# Side-chain replacements in a nanobody against the nitrite reductase small subunit

The target was the small subunit of nitrite reductase (NADH) from Acidobacteriaceae.

Target sequence: MSHWVRLCGVKEIPEPGSVMEVEAEGVAICLANVNGRLAALDNWCPHRRGPLGAGWIEGEAVVCPWHSWAFNTVTGIAEPPERARVDVMPVKIENDDLLVNLG

Starting nanobody, numbered sequentially along the chain: EVQLVESGGGVVQPGGSLRLSCAASGFTVSDANMYWYRQAAGIERELIASIRSSGSTKYVDSVKGRFTISRDNSENTMYLQMNSLRAEDTGLYYCATYFVEGGELVDVWGQGTLVTVSS

This is the structural model for those sequences.
């Protein structure tokens, strides 16, 4: 069950420590650069659909800019005390393009 | 092999200036996104300035207006011009870039150059 699509060129990734919003096939994705490790998450915070890609990184988590819920970029699990999750999608680099698996 | 070597650090009084250099080998500086970090004693490295392959630059607030990142393709070197230096600018300065290797993003760092701002 694989559906790899291009998100952006490697030169267009966010700066280390930053996030950005990217869209692939109508799916909004938060692309995070966690100090050189790239992570792709569902862009929409489950709380009130805040845009994670407009937020920031603290440690290994993306913080939603609306209510500061933080989601681990490896697991997608919200930091306590919140009980929530966002999808984390696999990524890979081919021919200087960053690809995401939309499943 | 990709290598980065920093130079230009030294001791300077507050209000002074230094220009740091990051000499690159194994790639062309204009083909990469490149970064300056600094590390004060007992603190994690912090990103302070960046220059993208496009030439676009960004700075953290604490150095905006005082530091300027640039590059010179003929010397394959990135620079950090540091003006109006302050005591809190003291630290070890690193340049860095990321490369794709084996389908993964790999970081490359220099060894660092020490900047000391003291009265």
């Amino acid at each position: 069950m694989s559906h790899w699509v291009r998100l952006c060129g490697v030169k267009e990734i966010p700066e280390p420590g930053s996030v950005m919003e990217v869209e692939a096939e109508g799916v909004a994705i938060c692309l995070a650069n966690v100090n050189g490790r790239l992570a792709a998450l569902d862009n929409w915070c489950p709380h009130r659909r805040g845009p994670l890609g407009a937020g920031w990184i603290e440690g290994e988590a993306v913080v939603c800019p609306w209510h500061s819920w933080a989601f681990n970029t490896v697991t997608g699990i919200a930091e306590p005390p919140e009980r929530a999750r966002v999808d984390v999608m696999p990524v890979k680099i081919e021919n200087d393009d960053l690809l995401v698996n939309l499943g | 092999e990709v290598q980065l070597v920093e130079s230009g650090g030294g001791v300077v009084q507050p209000g002074g200036s230094l220009r740091l250099s990051c000499a690159a080998s194994g790639f062309t500086v204009s083909d990469a996104n490149m970064y300056w970090y600094r590390q004060a004693a007992g603190i994690e490295r912090e990103l302070i300035a960046s220059i993208r392959s496009s030439g676009s630059t960004k700075y953290v607030d604490s150095v905006k207006g005082r530091f300027t990142i640039s590059r010179d393709n003929s010397e394959n070197t990135m620079y950090l011009q540091m003006n109006s230096l302050r005591a809190e600018d003291t630290g070890l300065y690193y340049c860095a870039t990321y490369f794709v290797e084996g389908g993964e993003l790999v970081d490359v760092w220099g060894q660092g150059t020490l900047v000391t701002v003291s009265s």

All structures and effects described here were predicted by a structural model and, though plausible, have not been verified by measurement.

## 1. G103S/E104D

Against the target, the G103S/E104D variant was predicted to perform better than the starting design, and it became the reference for the next trial. Both positions lay in the binder's CDR3 loop and only grazed target I93, before and after replacement. The contacts changed elsewhere: binder Y98 left target P16 and G36, settled against I13 and formed a hydrogen bond to the backbone of V10. A less flexible residue at 103 and a shorter acid at 104 may have adjusted the loop, although their contributions could not be separated.

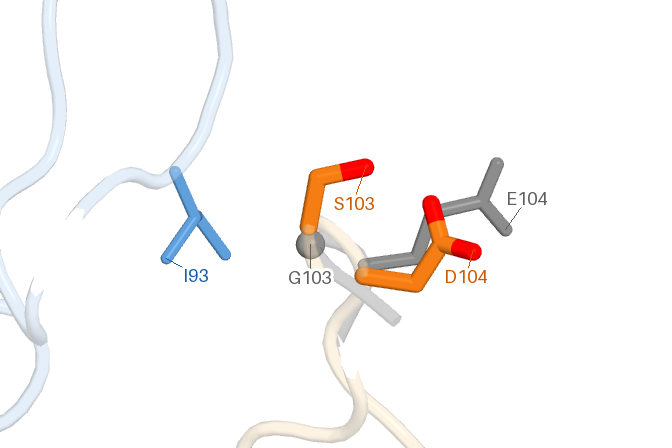
G103S/E104D beside target I93, with old side chains in gray, new ones in orange and the target in blue. These views use one predicted model apiece and draw its polar contacts as dashes; some don't hold up in repeat predictions, and the text doesn't count them.

## 2. S50R/R52N

On this prediction, S50R/R52N made binding much weaker, and the reference was kept. In its CDR2 loop, S50 had hydrogen-bonded to target E15, and R52 to the backbone of target K11 and I13. The variant could not be placed reliably on the target. Asparagine was perhaps too short to reach that backbone, and arginine at 50, despite a charge complementary to E15, may have been too large.

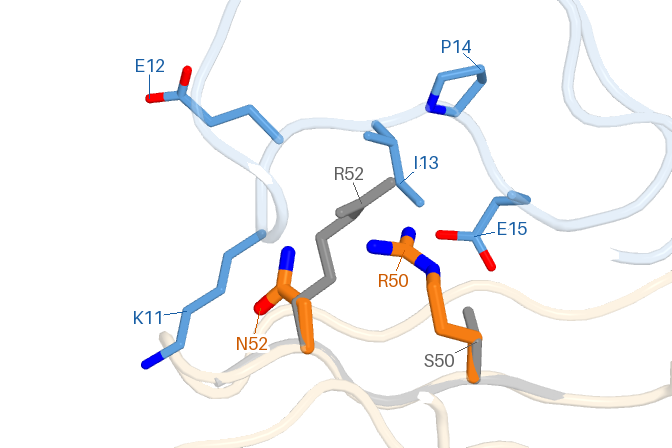
S50R/R52N laid onto the reference pose, with target residues K11 through E15.

## 3. D31S

Judged against the reference, the D31S variant's modelled hold on the target was far looser, so it was set aside. Binder D31, in CDR1, had hydrogen-bonded to target K11 through its own backbone. Serine could in principle do the same, so this contact did not explain why the variant lacked a well-defined binding position. The aspartate may have offered a general attraction to the lysine or helped shape CDR1.

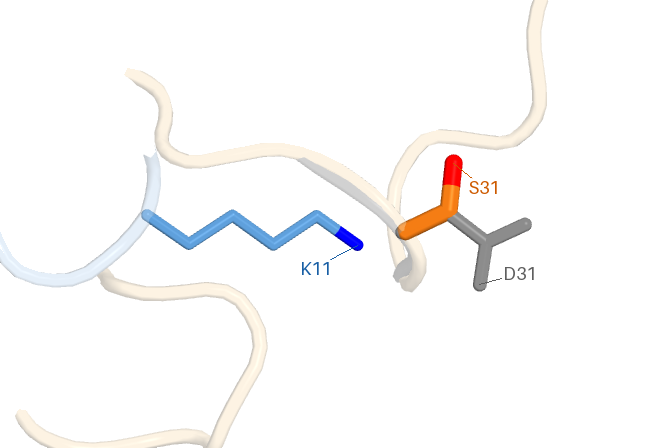
D31S superimposed on the reference pose, beside target K11.

## 4. Y35H

Y35H sharply lowered this binder's predicted affinity and was not carried forward. The CDR1 tyrosine had rested against target P16, whereas the histidine variant gave no dependable complex. Proline rings commonly stack on aromatic faces, and the smaller, more polar histidine ring probably made a poorer partner.

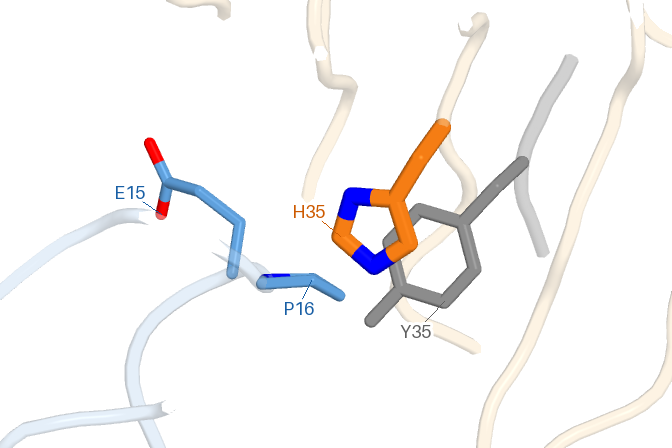
Y35H with target E15 and P16.

## 5. D31Q/D104R

Per the model, D31Q/D104R probably lowered affinity by a wide margin, leaving the reference unchanged. Binder D31 had made a backbone hydrogen bond to target K11, while D104 in CDR3 had only brushed target I93. No trustworthy arrangement emerged for the variant. Together the replacements removed two negative charges and added a positive one, which may have been unfavorable near K11. The result agreed with trial 3 on the value of D31, but R104 could also have contributed.

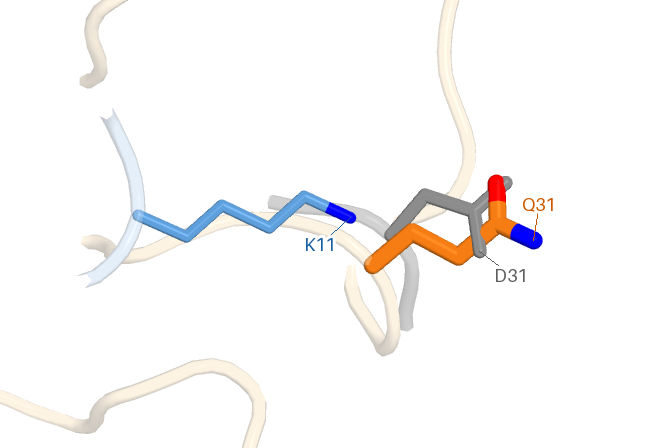
The D31Q replacement near target K11.

## 6. Y35R/Y98V

The Y35R/Y98V variant was predicted to perform far worse than the reference and was dropped. Binder Y35 had covered target P16, and binder Y98 had lain against target I13 while hydrogen-bonding to the V10 backbone. With both rings gone, the binder's position was uncertain. Arginine brought charge to a nonpolar contact, and valine had neither the reach nor the hydroxyl of tyrosine, so either could have accounted for the loss.

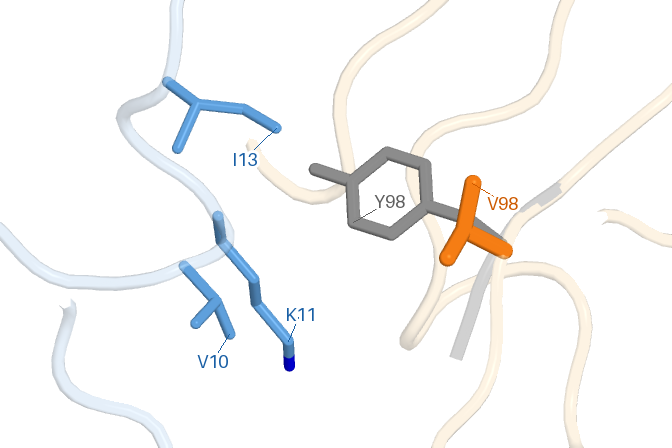
The Y98V replacement laid onto the reference pose, with target V10, K11 and I13.

## 7. S50T

On this prediction, S50T made binding weaker, and serine was retained. Threonine preserved the hydroxyl with which binder S50 had hydrogen-bonded to target E15, yet its contacts could not be assigned with confidence. Its extra methyl group may have crowded the site or turned the hydroxyl away. The penalty was smaller than in trial 2, but it suggested that this CDR2 position had little room to spare.

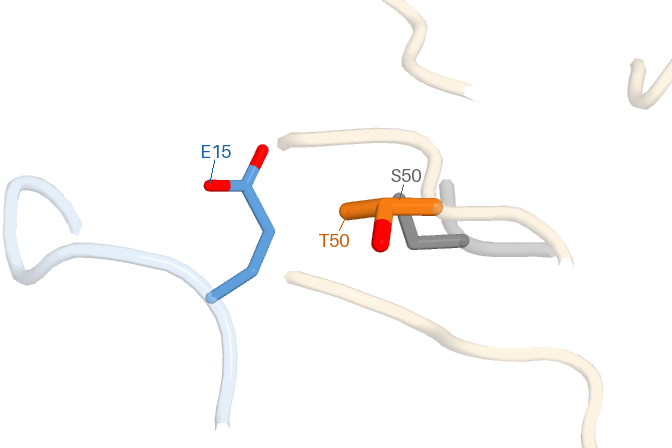
S50T next to target E15.

## 8. D107Q

Judged against the reference, the D107Q variant's computed hold was firmer, and it became the new reference. The CDR3 aspartate had barely reached target G36, and glutamine made similarly light contact with P16, N35 and G36. Binder Y98 traded its hydrogen bond to the target V10 backbone for one to target N33 and regained contact with G36. Binder S103 also formed a main-chain hydrogen bond with the backbone of target I93. Removing a charge that had no evident partner may have let CDR3 sit more snugly.

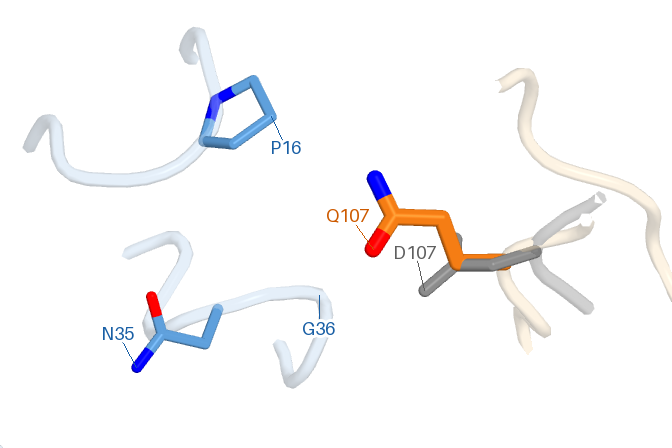
D107Q with target P16, N35 and G36.

## 9. N33Q/Y35N

In the model, N33Q/Y35N greatly reduced this binder's affinity, and neither replacement was kept. Binder N33, in CDR1, had leaned on target K11 and hydrogen-bonded to its backbone, while Y35 had met target P16. The variant found no convincing placement. Glutamine's extra methylene may have carried the amide past its partner, and asparagine at 35 offered no ring for the proline.

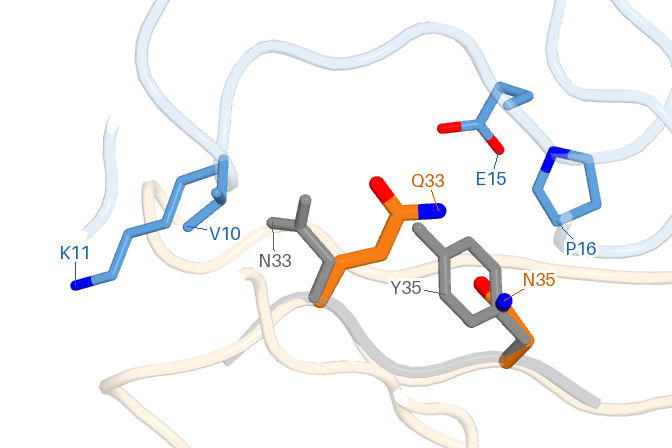
N33Q/Y35N overlaid on the reference pose, with target V10, K11, E15 and P16.

## 10. Y35K/Y98F

Per the model, Y35K/Y98F probably caused a large fall in affinity, so the reference stood. Binder Y35 had contacted target P16, and Y98 had nestled among target I13, P16 and G36 with a hydrogen bond to target N33. The new contacts were unresolved. Phenylalanine lacked the hydroxyl for that bond, but because lysine also displaced the sensitive Y35, the trial did not establish what the hydroxyl was worth.

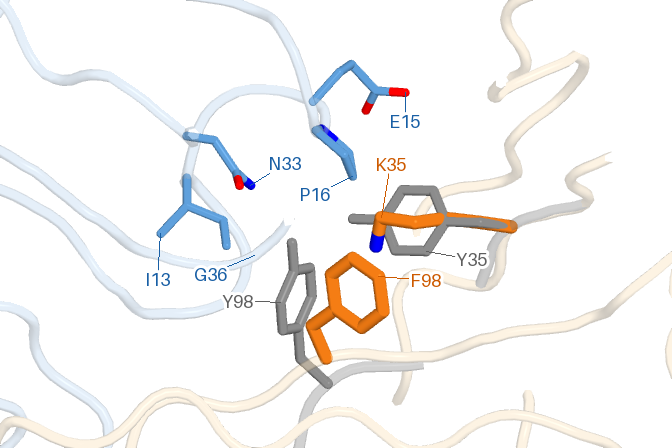
Y35K/Y98F laid onto the reference pose, with target I13, E15, P16, N33 and G36.

## 11. D31S/G102Y

Against the target, the D31S/G102Y variant performed far worse in the prediction and was discarded. In the reference, the backbone of binder D31 had bonded to target K11, and G102 in CDR3 had skimmed target I93. The variant had no reliable binding geometry. Since D31S alone had been very costly in trial 3, little could be concluded about tyrosine at 102.

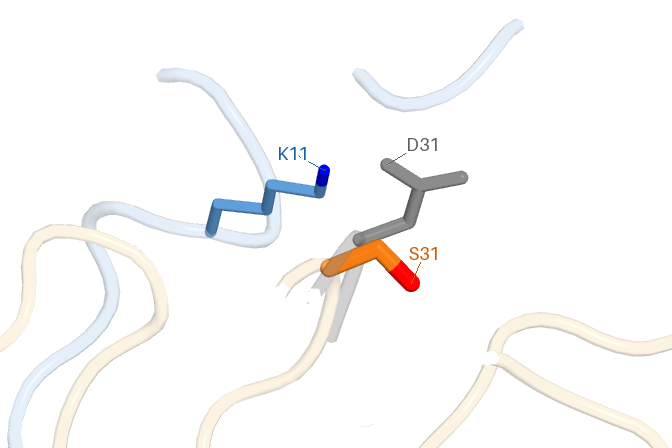
The D31S replacement beside target K11.

## 12. S50R/S53Q

S50R/S53Q was expected to make binding much weaker than that of the reference, which was retained. Within CDR2, S50 had hydrogen-bonded to target E15, and S53 had made only glancing contact with target K11. With both serines enlarged, the model could not settle on a complex. Crowding at 50 would fit trials 2 and 7, although an effect of Q53 was not excluded.

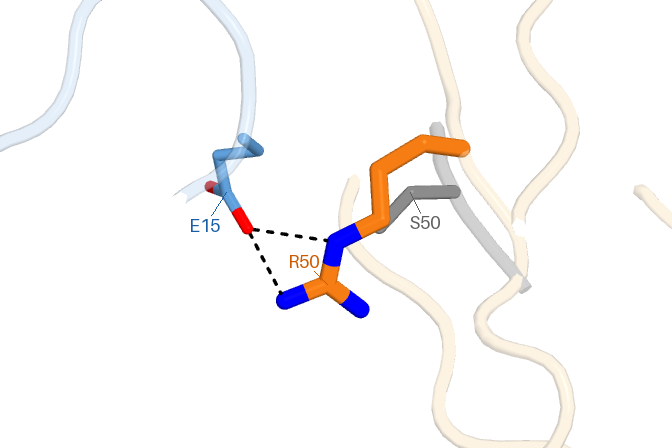
The S50R replacement near target E15.

## 13. N33S/S50F

Compared with the reference, the N33S/S50F variant's predicted hold was far looser, and it went no further. Binder N33 had hydrogen-bonded to the target K11 backbone, and binder S50 to target E15. No credible docking was obtained for the variant. Serine may have fallen short of the backbone, while phenylalanine put a bulky ring with no hydroxyl where a carboxylate needed a partner.

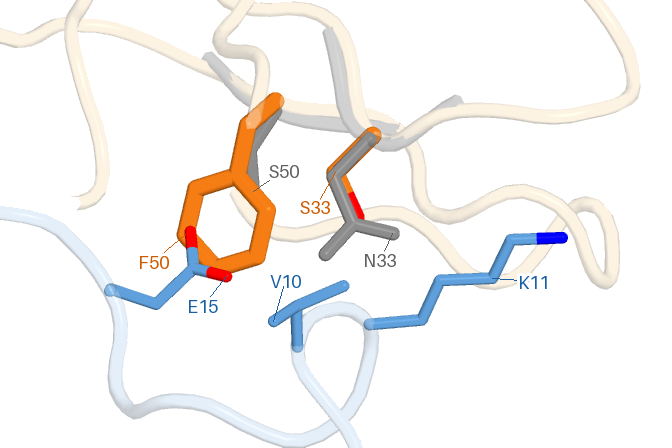
N33S/S50F superimposed on the reference pose, with target V10, K11 and E15.

## 14. D104E/L105F

D104E/L105F steeply lowered this binder's computed affinity and was not adopted. In CDR3, D104 had lightly touched target I93, and L105 had made a hydrophobic contact with target L38. The variant's orientation was uncertain. Glutamate at 104 had been compatible with the starting interface, so a poor fit of the rigid phenylalanine ring seemed the likelier cause, though it was not tested alone.

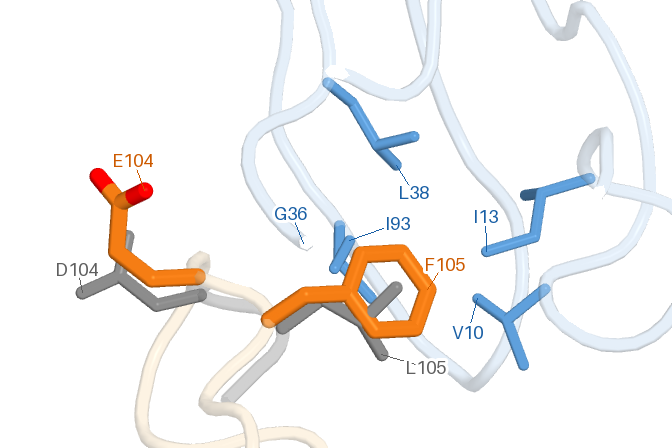
D104E/L105F with target V10, I13, G36, L38 and I93.

## 15. Y98I/L105N/Q107N

Per the model, Y98I/L105N/Q107N probably reduced affinity severely, and the reference remained. Binder Y98 had engaged target I13, P16, G36 and N33, L105 had rested on target L38, and Q107 had brushed target P16, N35 and G36. The altered CDR3 yielded no dependable set of contacts. Losing the aromatic ring and making position 105 polar plausibly stripped away much of the loop's hydrophobic fit.

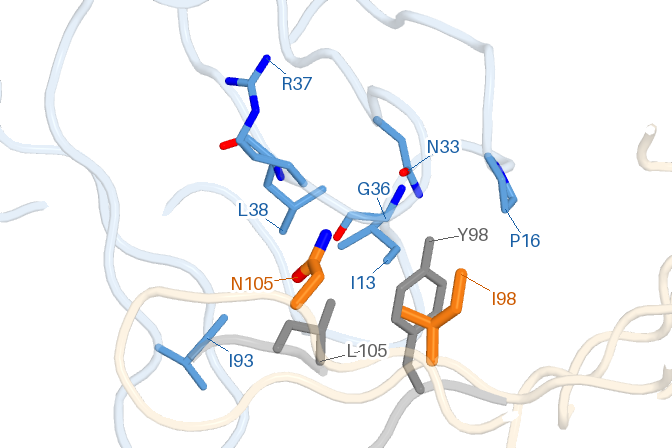
Y98I and L105N laid onto the reference pose, with target residues including I13, P16, N33, G36, L38 and I93.

## 16. K58N/L105M/Q107H

The K58N/L105M/Q107H variant was predicted to perform better than the reference and took its place. Where binder L105 had contacted target L38, the flexible methionine reached I13, L38 and I93. Binder H107 lay against target G36 and hydrogen-bonded to its backbone. In CDR2, N58 kept only a trace of the contact that lysine had made with target E15.

Meanwhile, binder Y98 left target N33 and G36 to bond again with the V10 backbone, and binder S103 lost its main-chain bond to target I93. The added contacts at 105 and 107 may have outweighed these losses, but no single replacement could be credited.

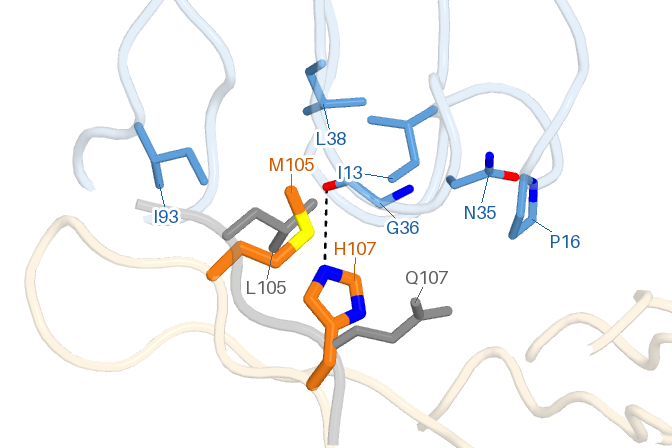
L105M and Q107H with target I13, P16, N35, G36, L38 and I93.

## 17. M105L/H107T

On this prediction, M105L/H107T made binding stronger, and the variant, still carrying N58, became the reference. The replaced residues themselves touched less of the target: leucine kept L38 and I93 but not I13, and threonine merely grazed G36 without histidine's hydrogen bond. However, binder Y98 recovered its bond to target N33 and its contact with G36, giving up the V10 bond, and the backbones of binder S103 and target I93 paired again. The seating of CDR3 as a whole apparently mattered more than the direct contacts of these two side chains.

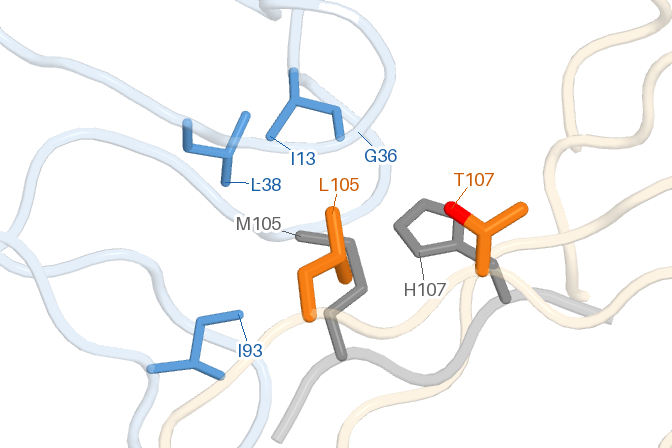
M105L/H107T with target I13, G36, L38 and I93.

## 18. N33Y/S53G

Judged against the reference, the N33Y/S53G variant's modelled hold was much looser, and it was set aside. Binder N33 had hydrogen-bonded to the backbone of target K11, a residue that binder S53 had scarcely touched. The variant could not be positioned with any certainty. Tyrosine may have been too large for this close approach to the backbone, and glycine may also have loosened CDR2.

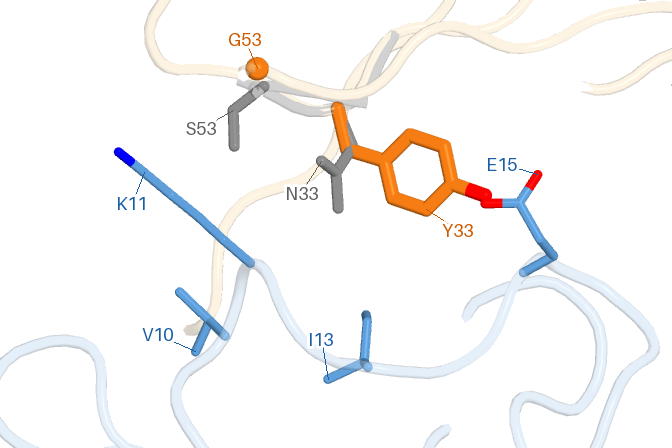
N33Y/S53G overlaid on the reference pose, with target V10, K11, I13 and E15.

## 19. G102N

G102N left this binder's predicted affinity about the same, so the reference was kept. The CDR3 glycine had lain at the fringe of target I93, and asparagine made no persistent contact with the target. Neighboring binder S103 gained a hydrogen bond to the I93 backbone without evident benefit. Position 102 probably tolerated the polar side chain because it faced solvent.

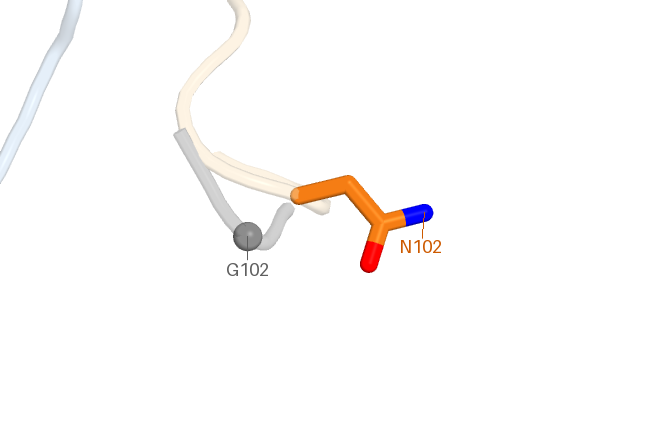
G102N, with no target residue near enough to be drawn.

## What the predictions favored

The best design overall came from trial 17. It carried K58N/G103S/E104D/D107T relative to the start, was predicted to bind far better, and had a confidently modelled interface.

Final sequence: EVQLVESGGGVVQPGGSLRLSCAASGFTVSDANMYWYRQAAGIERELIASIRSSGSTNYVDSVKGRFTISRDNSENTMYLQMNSLRAEDTGLYYCATYFVEGSDLVTVWGQGTLVTVSS

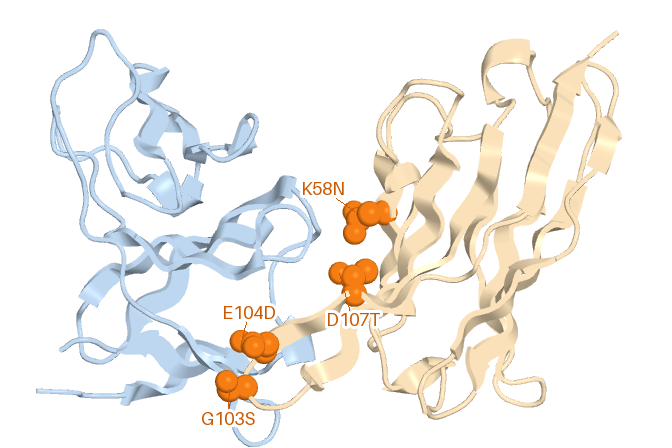
The whole final complex, with the target in pale blue, the binder in pale orange and side chains that differ from the start as orange spheres.

The predictions favored closely fitted polar groups along the target segment from K11 to E15. These were asparagine at binder position 33 for the K11 backbone, a small serine at 50 for E15, and arginine at 52, which bonded to the K11 and I13 backbone and formed a salt bridge with E15. Aspartate was preferred at 31, even though its hydrogen bond came from the main chain. Single replacements supported D31 and S50, whereas the evidence for binder N33 and R52 came from combined ones.

The target's nonpolar surface favored aromatic and aliphatic partners. Binder Y35 and the framework residue L47 lay against target P16, and binder Y98 spanned target I13, P16 and G36 while bonding to target N33. Binder V100 met target V10 and I93, and leucine or methionine at 105 covered target L38 and I93. Binder L47 and V100 were never varied.

The predicted gains came mostly from the edges of this interface, in designs with serine at 103, aspartate at 104 and, later, a residue such as glutamine or threonine in place of aspartate at 107. The predictions argued against replacing binder D31 or Y35 and against enlarging S50. Less directly, they also argued against resizing binder N33, shortening R52, giving up tyrosine at 98, or placing an aromatic or polar side chain at 105.